Editing a minibinder against a Spiribacter DUF3108 protein

The target, a DUF3108 domain-containing protein from Spiribacter (possibly one domain of it): MMPGRRVITAGLAMLLTVVGVGPSGSAAAGAESAFEPPPAFSARYDVRKAGLTLGHARLRFRRPAESRYLYRLSIRPSRIAGLFYSSTVREMSIGRIQADGFRPDVYRYNRSGGDDQRKAELRFDWDTLRVVNDIDDRPWRMDITRDTIDRVISPLQLMHDLTERDGDDELVYRIADGGTLKTYVLRIGERTTVDTPAGRFEALTIRRSDTDSDRETTLWVAPALGYLAVQVEQREDGDRNFRMVLNTVDGLPADTP

The starting design, a 63-residue minibinder with three helices: MDEFEKLFKKLESAKSPEEVEKIFEEAYDKNDGGGSSFADFVRAFARYIELIFILFNKNFYIN

Computed backbone of the complex, before any changes:
Amino acid sequence: MMPGRRVITAGLAMLLTVVGVGPSGSAAAGAESAFEPPPAFSARYDVRKAGLTLGHARLRFRRPAESRYLYRLSIRPSRIAGLFYSSTVREMSIGRIQADGFRPDVYRYNRSGGDDQRKAELRFDWDTLRVVNDIDDRPWRMDITRDTIDRVISPLQLMHDLTERDGDDELVYRIADGGTLKTYVLRIGERTTVDTPAGRFEALTIRRSDTDSDRETTLWVAPALGYLAVQVEQREDGDRNFRMVLNTVDGLPADTP
Amino acid sequence: MDEFEKLFKKLESAKSPEEVEKIFEEAYDKNDGGGSSFADFVRAFARYIELIFILFNKNFYIN
């Protein structure tokens, strides 16, 4: 049986996943200056289905050196849901900050604490343009492109790309995800106001273009927070409508120079 | 589903283990269990929570 699309389909945390060629073609203009990643920040989100709070997500971005980053995401059940379901998801991306964006070295995924355990590791080899995928101790290699990123750092790449955007309505990303290299197109839509526990934000709507899927992924990203997502929604038929909503953020907006 | 959704919502406001038990007992009495024991009722709710997370996790795992 090959229900592969279900198995490798990106999730709600991966609703922040973007597809990319990135800013590879924009060598002109301000490209002489280094890619400007966000400052170190932390954010917490409520994970919801309808009006129910299922859990909490926590994002942490750190720069232990000027050219290095560490990004971590964790998702835990809420206090009440945790009485009946104890698994925690952790994701991590570690790598370098280059002139053209983030350049991952290692991506890790772990779901643990319950009966349904899962782990994955992607190790990027930029000299050979390959990733070693290791999913549940089953390794294999795949070719990547110079602009490939992992799925968990991609929302931060999006934050920079939207800051530098000059009128284009689409952004294209190449994502190493689940042992395959995917190309996603994000379409930039209208502005709207989003109420969250962290405040009311003017947000830009971003939709993943995927004509062969029932899945709809929408991000609401706030210019006031450097285009950090303040809400993410994934809709599928039936009972798969999940939402992440910003609860708190520290370190954004950045202090202006 | 609607009934377990309501129960979950009530439980979110509970501030102690005693309140959690009381809310479960009230929900069980209201539903009469339909021939099920209280333990079966709680187990059914636990399965409802577990199913929600199974669906949620299908969107986060890598294969």
């Amino acid at each position: 049986m090959m229900p592969g699309r279900r198995v490798i389909t990106a999730g709600l945390a991966m609703l922040l996943t973007v597809v990319g060629v990135g800013p590879s073609g924009s060598a002109a203009a301000g490209a002489e200056s280094a890619f400007e990643p966000p400052p170190a920040f932390s954010a917490r989100y409520d994970v919801r289905k309808a009006g129910l709070t299922l859990g909490h997500a926590r994002l942490r971005f750190r720069r232990p050196a000027e050219s290095r980053y560490l990004y971590r995401l964790s998702i835990r059940p809420s206090r009440i849901a945790g009485l009946f379901y104890s698994s925690t998801v952790r994701e991590m991306s570690i790598g370098r900050i280059q002139a053209d964006g983030f350049r991952p070295d290692v991506y890790r995924y772990n779901r643990s604490g319950g009966d349904d355990q899962r782990k994955a590791e992607l190790r990027f080899d930029w000299d050979t343009l390959r990733v070693v995928n290791d999913i549940d101790d089953r390794p294999w290699r795949m070719d990547i492109t110079r602009d490939t990123i992992d799925r968990v750092i991609s929302p931060l790449q999006l934050m920079h790309d939207l800051t530098e955007r000059d009128g284009d309505d689409e952004l294209v990303y190449r994502i190493a995800d689940g042992g395959t290299l995917k190309t996603y197109v994000l379409r930039i839509g209208e502005r709207t106001t989003v109420d969250t526990p962290a405040g009311r934000f003017e947000a830009l709507t971003i939709r993943r273009s995927d004509t062969d899927s029932d899945r709809e992924t929408t991000l609401w990203v706030a210019p006031a927070l450097g285009y950090l997502a303040v809400q993410v929604e994934q809709r599928e038929d039936g009972d798969r409508n999940f939402r992440m909503v910003l609860n708190t953020v520290d370190g954004l907006p950045a202090d202006t120079p | 589903m609607d009934e377990f959704e309501k129960l979950f919502k009530k439980l979110e406001s509970a501030k102690s283990p005693e309140e959690v038990e009381k809310i479960f007992e009230e929900a069980y009495d209201k539903n009469d269990g339909g021939g099920s024991s209280f333990a079966d009722f709680v187990r059914a709710f636990a399965r409802y929570i577990e199913l929600i997370f199974i669906l949620f996790n299908k969107n986060f795992y890598i294969n």

The site combines strands carrying target Val47, Leu52, Leu54, Ile75 and Phe242 with a helical stretch carrying Ile80, Ala81 and Phe84. The binder meets it mainly through its first and third helices and a short tail. All structures and binding changes here are computed predictions, not observations. Each step edits the best design so far, the incumbent, and is compared with it.

1. Q: What happens when binder Glu12, in the first helix, changes to Arg? A: The edit is expected to reduce affinity sharply. Glu12 hydrogen-bonds to the backbone of target Thr53, and its own backbone bonds to target Arg79. The variant has no reliable predicted placement. Arg reverses the charge and cannot accept a hydrogen bond as a carboxylate does, which may cost the Thr53 link.

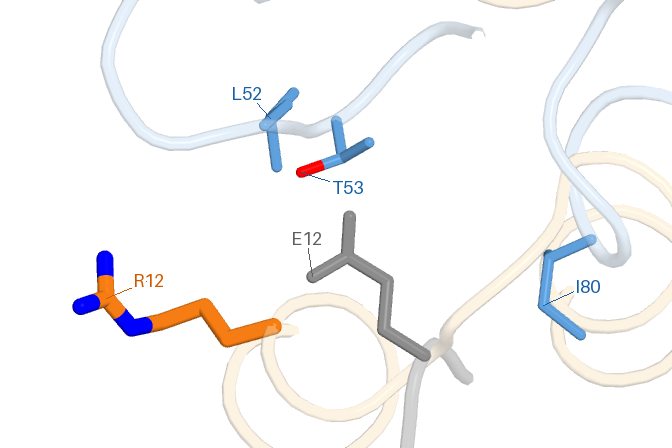
Glu12 to Arg near target Leu52, Thr53 and Ile80, with the old side chain gray, the new one orange and target residues blue. In every panel, a dashed line is a polar contact in that particular model; a bond that most other predictions lack is treated as absent in the text.

2. Q: How does the binder fare with Leu11 to Trp, Phe53 to Leu, Phe60 to Gln and Tyr61 to Gln? A: Expected affinity falls steeply. In the incumbent, Leu11 rests on target Ile80, Phe53 on target Leu54, Pro77, Ala81 and Tyr85, and the other two reach the target's N-terminal segment. The variant cannot be placed with confidence. Removing three aromatic rings probably sacrifices packing, though no single edit can be blamed.

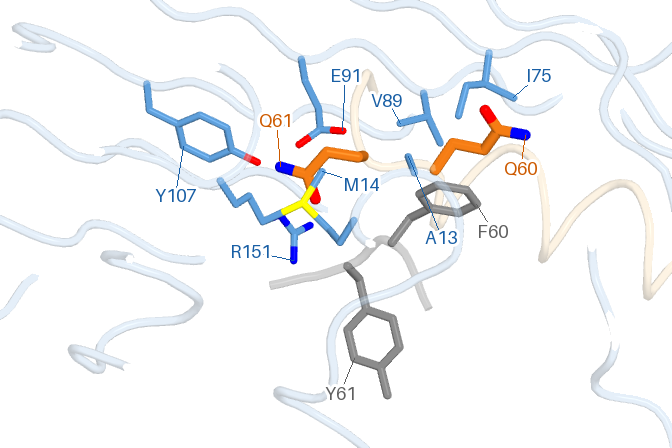
Phe60 to Gln and Tyr61 to Gln, with target Ile75, Val89, Glu91, Tyr107 and Arg151.

3. Q: What about Glu50 to Gln with Phe56 to Lys, both in the binder's third helix? A: The pair is expected to reduce affinity greatly. Glu50 only grazes target Tyr85, whereas Phe56 sits against target Val47, Ile75 and Phe242. No dependable pose emerges. A charge in that oily patch is the likelier cause, since burying Lys means stripping away its water.

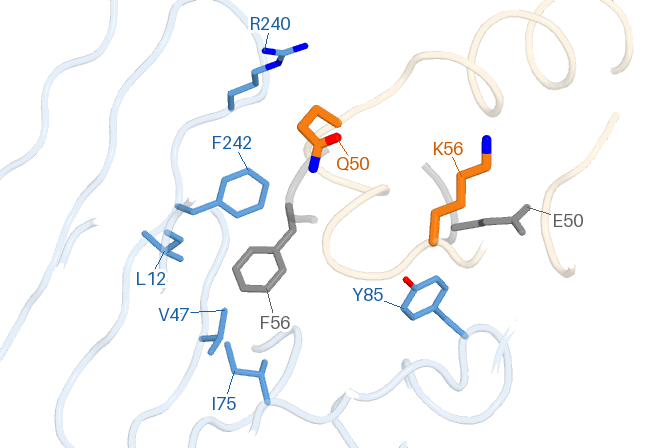
Phe56 to Lys and Glu50 to Gln, with target Val47, Ile75, Tyr85 and Phe242.

4. Q: And binder Glu12 to Ile? A: A large drop in affinity is expected. Ile has no polar side-chain atoms to bond with the backbone of target Thr53, and the binder's position becomes uncertain. Together with the Arg result, this suggests that the site values Glu's ability to accept a hydrogen bond.

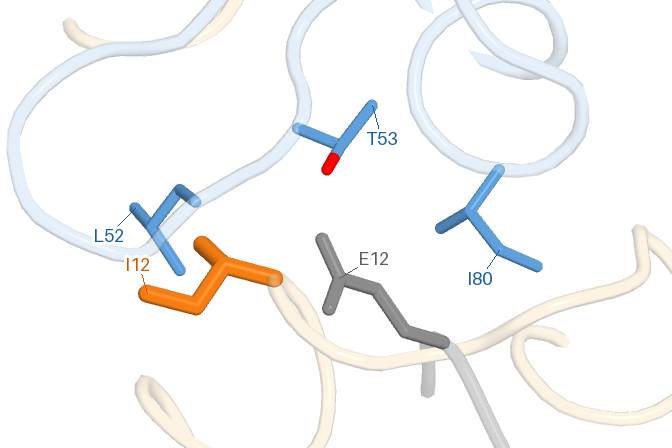
Glu12 to Ile beside target Leu52, Thr53 and Ile80.

5. Q: What follows from Asn57 to Val and Asn59 to Glu, late in the binder's third helix? A: These edits are expected to reduce affinity. Asn57 hydrogen-bonds to target Tyr85, while Asn59 bonds to target Arg215 and lies against Gln234. The new arrangement is uncertain, but Val cannot replace the Tyr85 bond, and Glu may be repelled by nearby target Glu236.

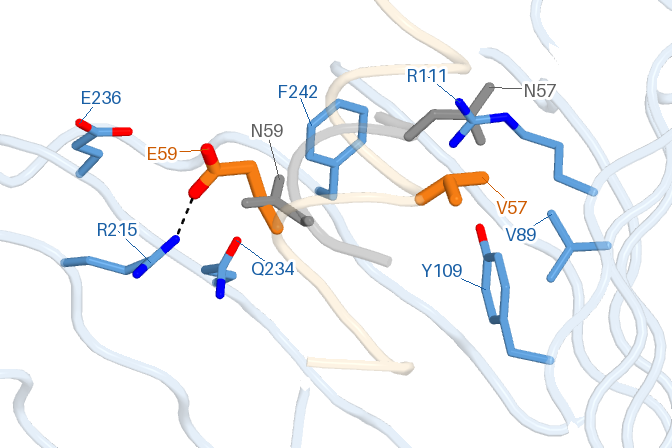
Asn59 to Glu and Asn57 to Val, with target Tyr109, Arg111, Arg215, Gln234 and Glu236.

6. Q: How does binder Asn59 to Gln do alone? A: It is expected to enhance affinity. The bond to target Arg215 goes, but Gln59 hydrogen-bonds to the backbone of target Arg240, bonds to target Gln234 through its own backbone, and packs against Gln234, Glu236 and Phe242. One extra methylene seems to give the neutral amide a more useful reach. This design becomes the incumbent.

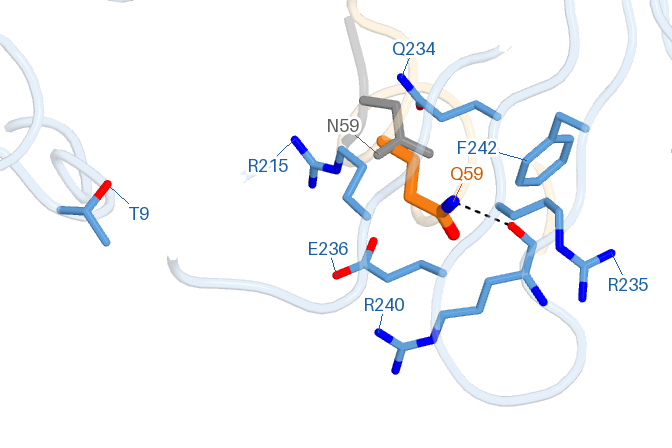
Asn59 to Gln among target Arg215, Gln234, Glu236, Arg240 and Phe242.

7. Q: What comes of Phe8 to Ile, Phe53 to Leu, Phe60 to Tyr and Tyr61 to Phe in the binder? A: Together they are expected to reduce affinity severely. Phe8 covers target Leu52, Leu54, Ile80 and Ala81, and Phe53 shares Leu54 and Ala81. In this incumbent, Phe60 touches target Met244 and Tyr61 touches target Asp177. The variant finds no convincing pose. Shrinking two rings over one hydrophobic patch may leave it underfilled, but the other edits could contribute.

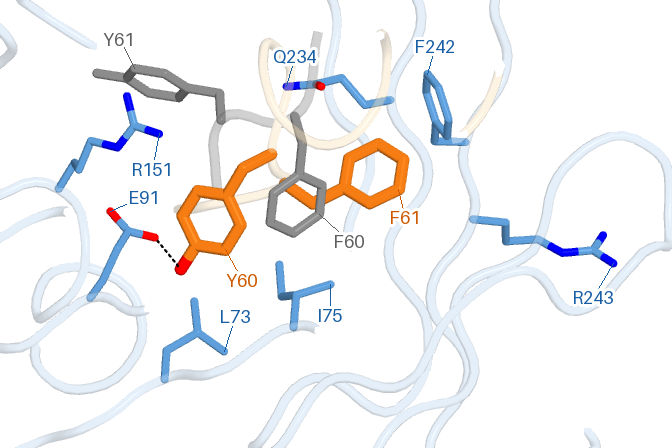
Tyr61 to Phe and Phe60 to Tyr, with target Ile75, Glu91, Arg151 and Phe242.

8. Q: What is the effect of binder Phe56 to His with Phe60 to Met? A: Expected affinity is much lower. Phe56 normally meets target Val47, Ile75 and Phe242, while Phe60's backbone bonds to target Arg151. The variant's contacts cannot be trusted. His keeps a ring but is smaller and more polar, so, like Lys, it may suit this nonpolar patch poorly.

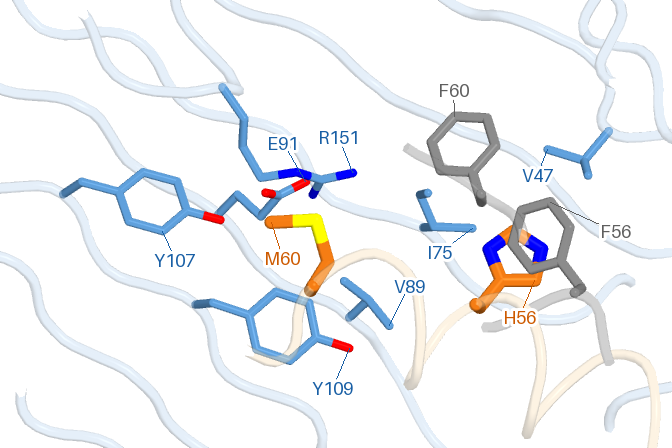
Phe60 to Met and Phe56 to His, with target Val47, Ile75, Tyr109 and Arg151.

9. Q: In the binder's tail, what do Tyr61 to Gly and Ile62 to Tyr do? A: The pair is expected to enhance affinity. Position 61 gives up packing on target Asp177. Where Ile62 only brushed target Arg151, Tyr62 lies against target Tyr109, Arg118, Ala120 and Gly178 and hydrogen-bonds to the Gly178 backbone. Flexible Gly may let the tail turn and seat the ring, although neither edit is tested alone. Both carry forward.

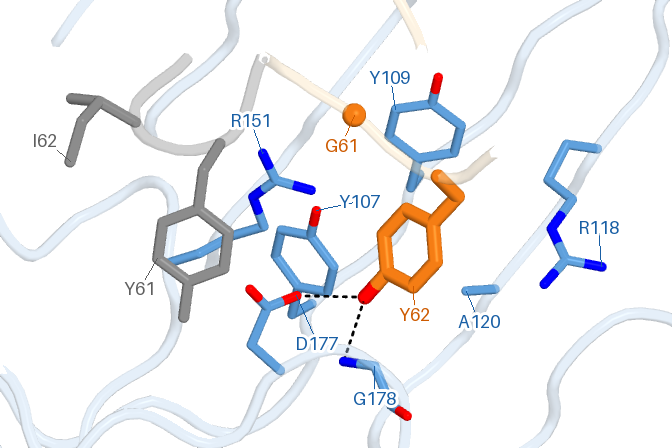
Ile62 to Tyr and Tyr61 to Gly, with target Tyr109, Arg118, Ala120, Asp177 and Gly178.

10. Q: How about binder Phe24 to Trp, Phe53 to Asn, Lys58 to Leu and Asn63 to Trp? A: The set is expected to reduce affinity heavily. Phe24, in the second helix, packs against target Phe84, while Lys58 and Asn63 make little or no contact. The prediction settles on no clear pose. Small, polar Asn is a plausible culprit where Phe53 covered target Leu54 and Pro77, though Trp24 could also crowd the fit.

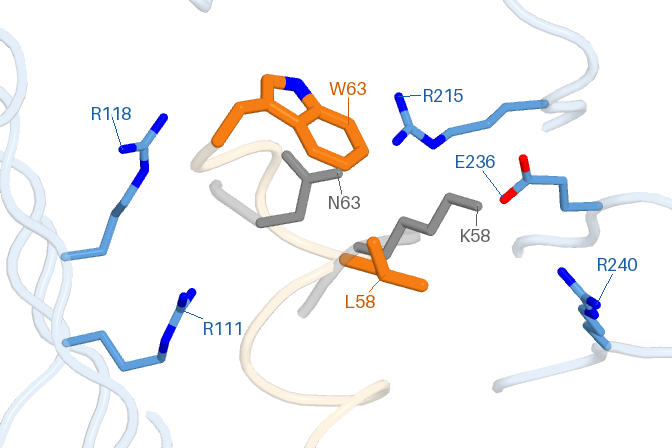
Asn63 to Trp and Lys58 to Leu, with target Arg111, Arg118, Arg215 and Glu236.

11. Q: Where do binder Glu5 to Ala, Ile49 to Val, Glu50 to Gln and Ile52 to Leu lead? A: They are expected to enhance affinity. Ala5 retreats from target Leu52, and Val49 keeps target Ala81 and Phe84. Gln50 gains a hydrogen bond to the Phe84 backbone, plausibly because an amide can donate one. Binder Leu52 keeps target Leu54 and trades Phe242 for Lys49. Binder Lys9 also gains a bond to the backbone of target Gly51. The credit cannot be divided, and all four edits join the incumbent.

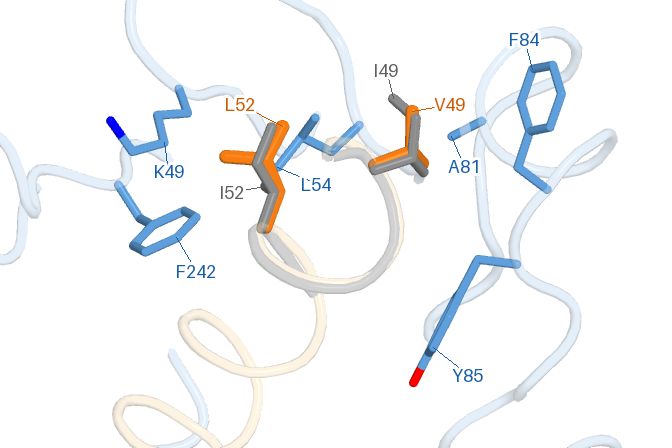
Ile49 to Val and Ile52 to Leu, with target Lys49, Leu54, Ala81, Phe84 and Phe242.

12. Q: What results from binder Phe8 to Leu, Glu12 to Leu, Asn57 to Asp and Gln59 to Met? A: A major loss of affinity is expected. Glu12 and Gln59 bond to the backbones of target Thr53 and Arg240, and Asn57 now bonds to target Tyr85 and Asp116. The variant's placement is unreliable. Leu and Met cannot stand in for those polar groups, Asp57 may repel Asp116, and Leu8 offers less surface than Phe.

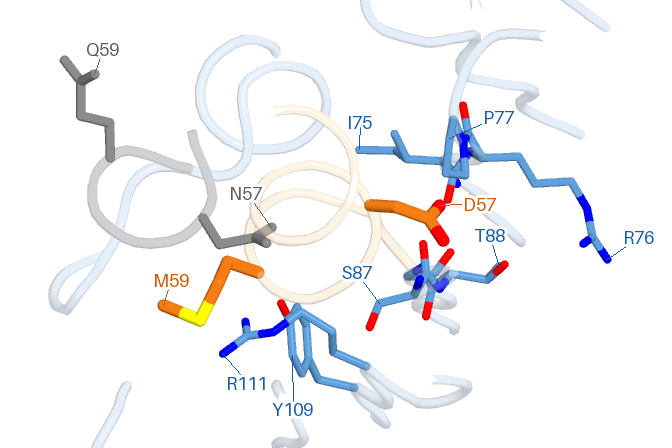
Gln59 to Met and Asn57 to Asp, with target Ile75, Pro77, Val89 and Arg111.

13. Q: How do binder Leu52 to Gln, Gln59 to Ser, Phe60 to Tyr and Asn63 to Arg perform? A: They are expected to reduce affinity substantially. Yet Gln52 hydrogen-bonds to target Lys49, Ser59 to target Arg215, Gln234 and Arg240, and Tyr60 to target Glu91. Arg63 stays peripheral, and binder Leu55 shifts from target Phe242 to Lys49. These contacts do not explain the drop, a reminder that extra hydrogen bonds need not help.

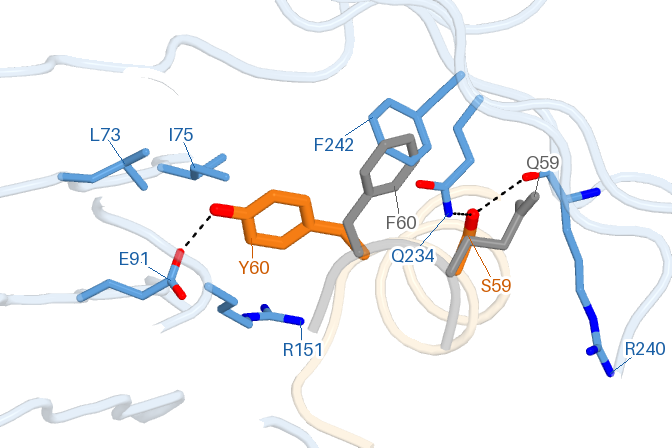
Phe60 to Tyr and Gln59 to Ser, with target Glu91, Arg151, Gln234, Arg240 and Phe242.

14. Q: What does Phe8 to Tyr do in the binder's first helix? A: Expected affinity is essentially unchanged. The ring retains target Leu52, Thr53, Leu54 and Ala81, adds Ile80, and hydrogen-bonds to target Ser78 and the Thr53 backbone. Those bonds may merely repay the cost of taking a hydroxyl out of water. The incumbent keeps Phe.

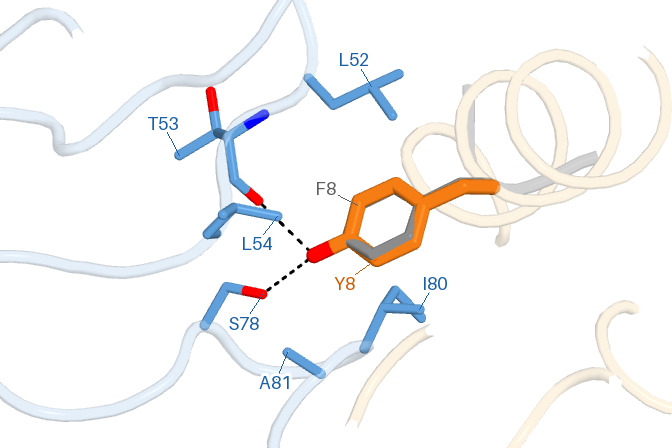
Phe8 to Tyr among target Leu52, Thr53, Leu54, Ser78, Ile80 and Ala81.

15. Q: What happens with binder Leu11 to Ala, Phe56 to Leu, Asn57 to Arg and Phe60 to Trp? A: This combination is expected to reduce affinity by a wide margin, leaving no credible pose. Ala11 and Leu56 offer less surface to target Ile80 and the Val47 patch, respectively. Arg57 puts a positive charge where Asn packed against target Arg111, and Trp60 adds bulk near target Phe242. Any of these could matter.

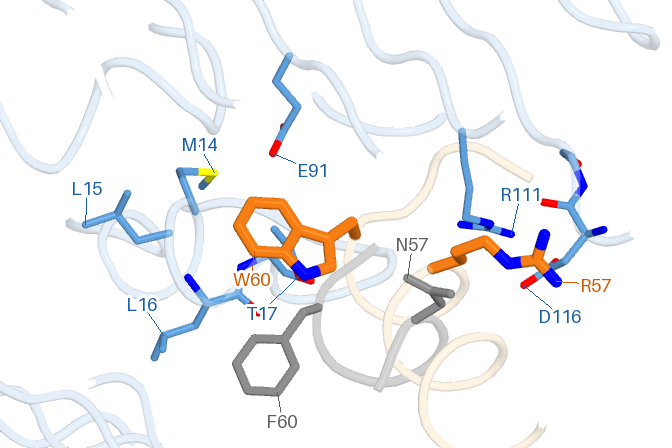
Phe60 to Trp and Asn57 to Arg, with target Glu91, Arg111, Asp116 and Gln117.

16. Q: What about binder Phe60 to Met by itself? A: It is expected to leave affinity about level. Met60 keeps the backbone bond to target Arg151 and the packing on Gln234 but loses Phe242, while binder Tyr62 loses target Arg118. A ring seems dispensable here, which points toward His56 as the trouble in step 8, although the incumbent has changed since. Phe60 stays.

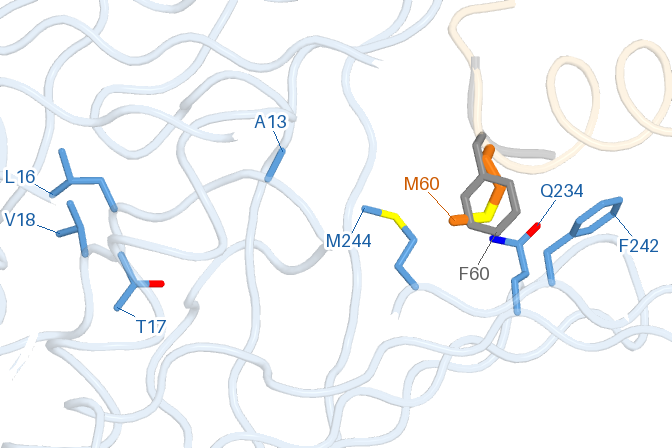
Phe60 to Met, with target Gln234, Phe242 and Met244.

The best design comes from step 11 and combines Glu5 to Ala, Ile49 to Val, Glu50 to Gln, Ile52 to Leu, Asn59 to Gln, Tyr61 to Gly and Ile62 to Tyr. Its modelled interface is confident, and it is expected to enhance affinity greatly over the start.

Its sequence: MDEFAKLFKKLESAKSPEEVEKIFEEAYDKNDGGGSSFADFVRAFARYVQLLFILFNKQFGYN

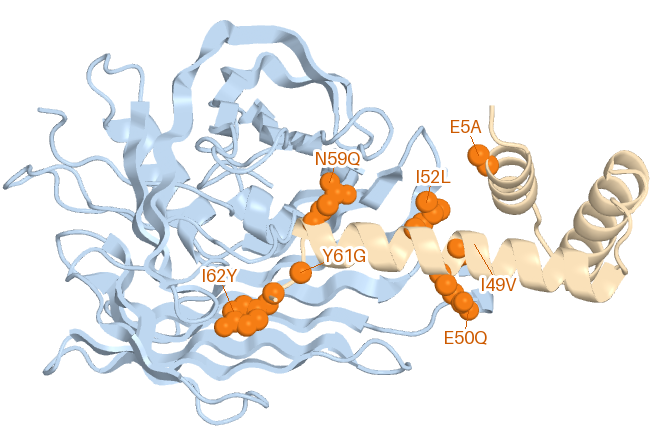
The final complex, with the target pale blue, the binder pale orange and side chains that differ from the start as orange spheres.

For this target, the predictions favor a hydrophobic center: binder Phe8 and Phe53 over target Leu54 and Ala81, binder Phe56 against target Val47, Ile75 and Phe242, and binder Phe24, Phe45, Ala46 and Val49 around target Phe84. Tyr is tolerated at binder position 8, as is Met at 60.

Around that center, they favor polar groups matched to particular partners. Binder Glu12, Gln50 and Gln59 reach the target backbone at Thr53, Phe84 and Arg240, and binder Asn57 bridges target Tyr85 and Asp116. In the tail, they favor Gly61 paired with Tyr62, whose ring sits by target Tyr109 and Gly178.

The clearest thing to avoid is replacing binder Glu12 with a positive or hydrophobic side chain. Smaller or polar residues at binder positions 53 and 56, and replacements for Asn57, also look risky, though that evidence comes only from combined edits.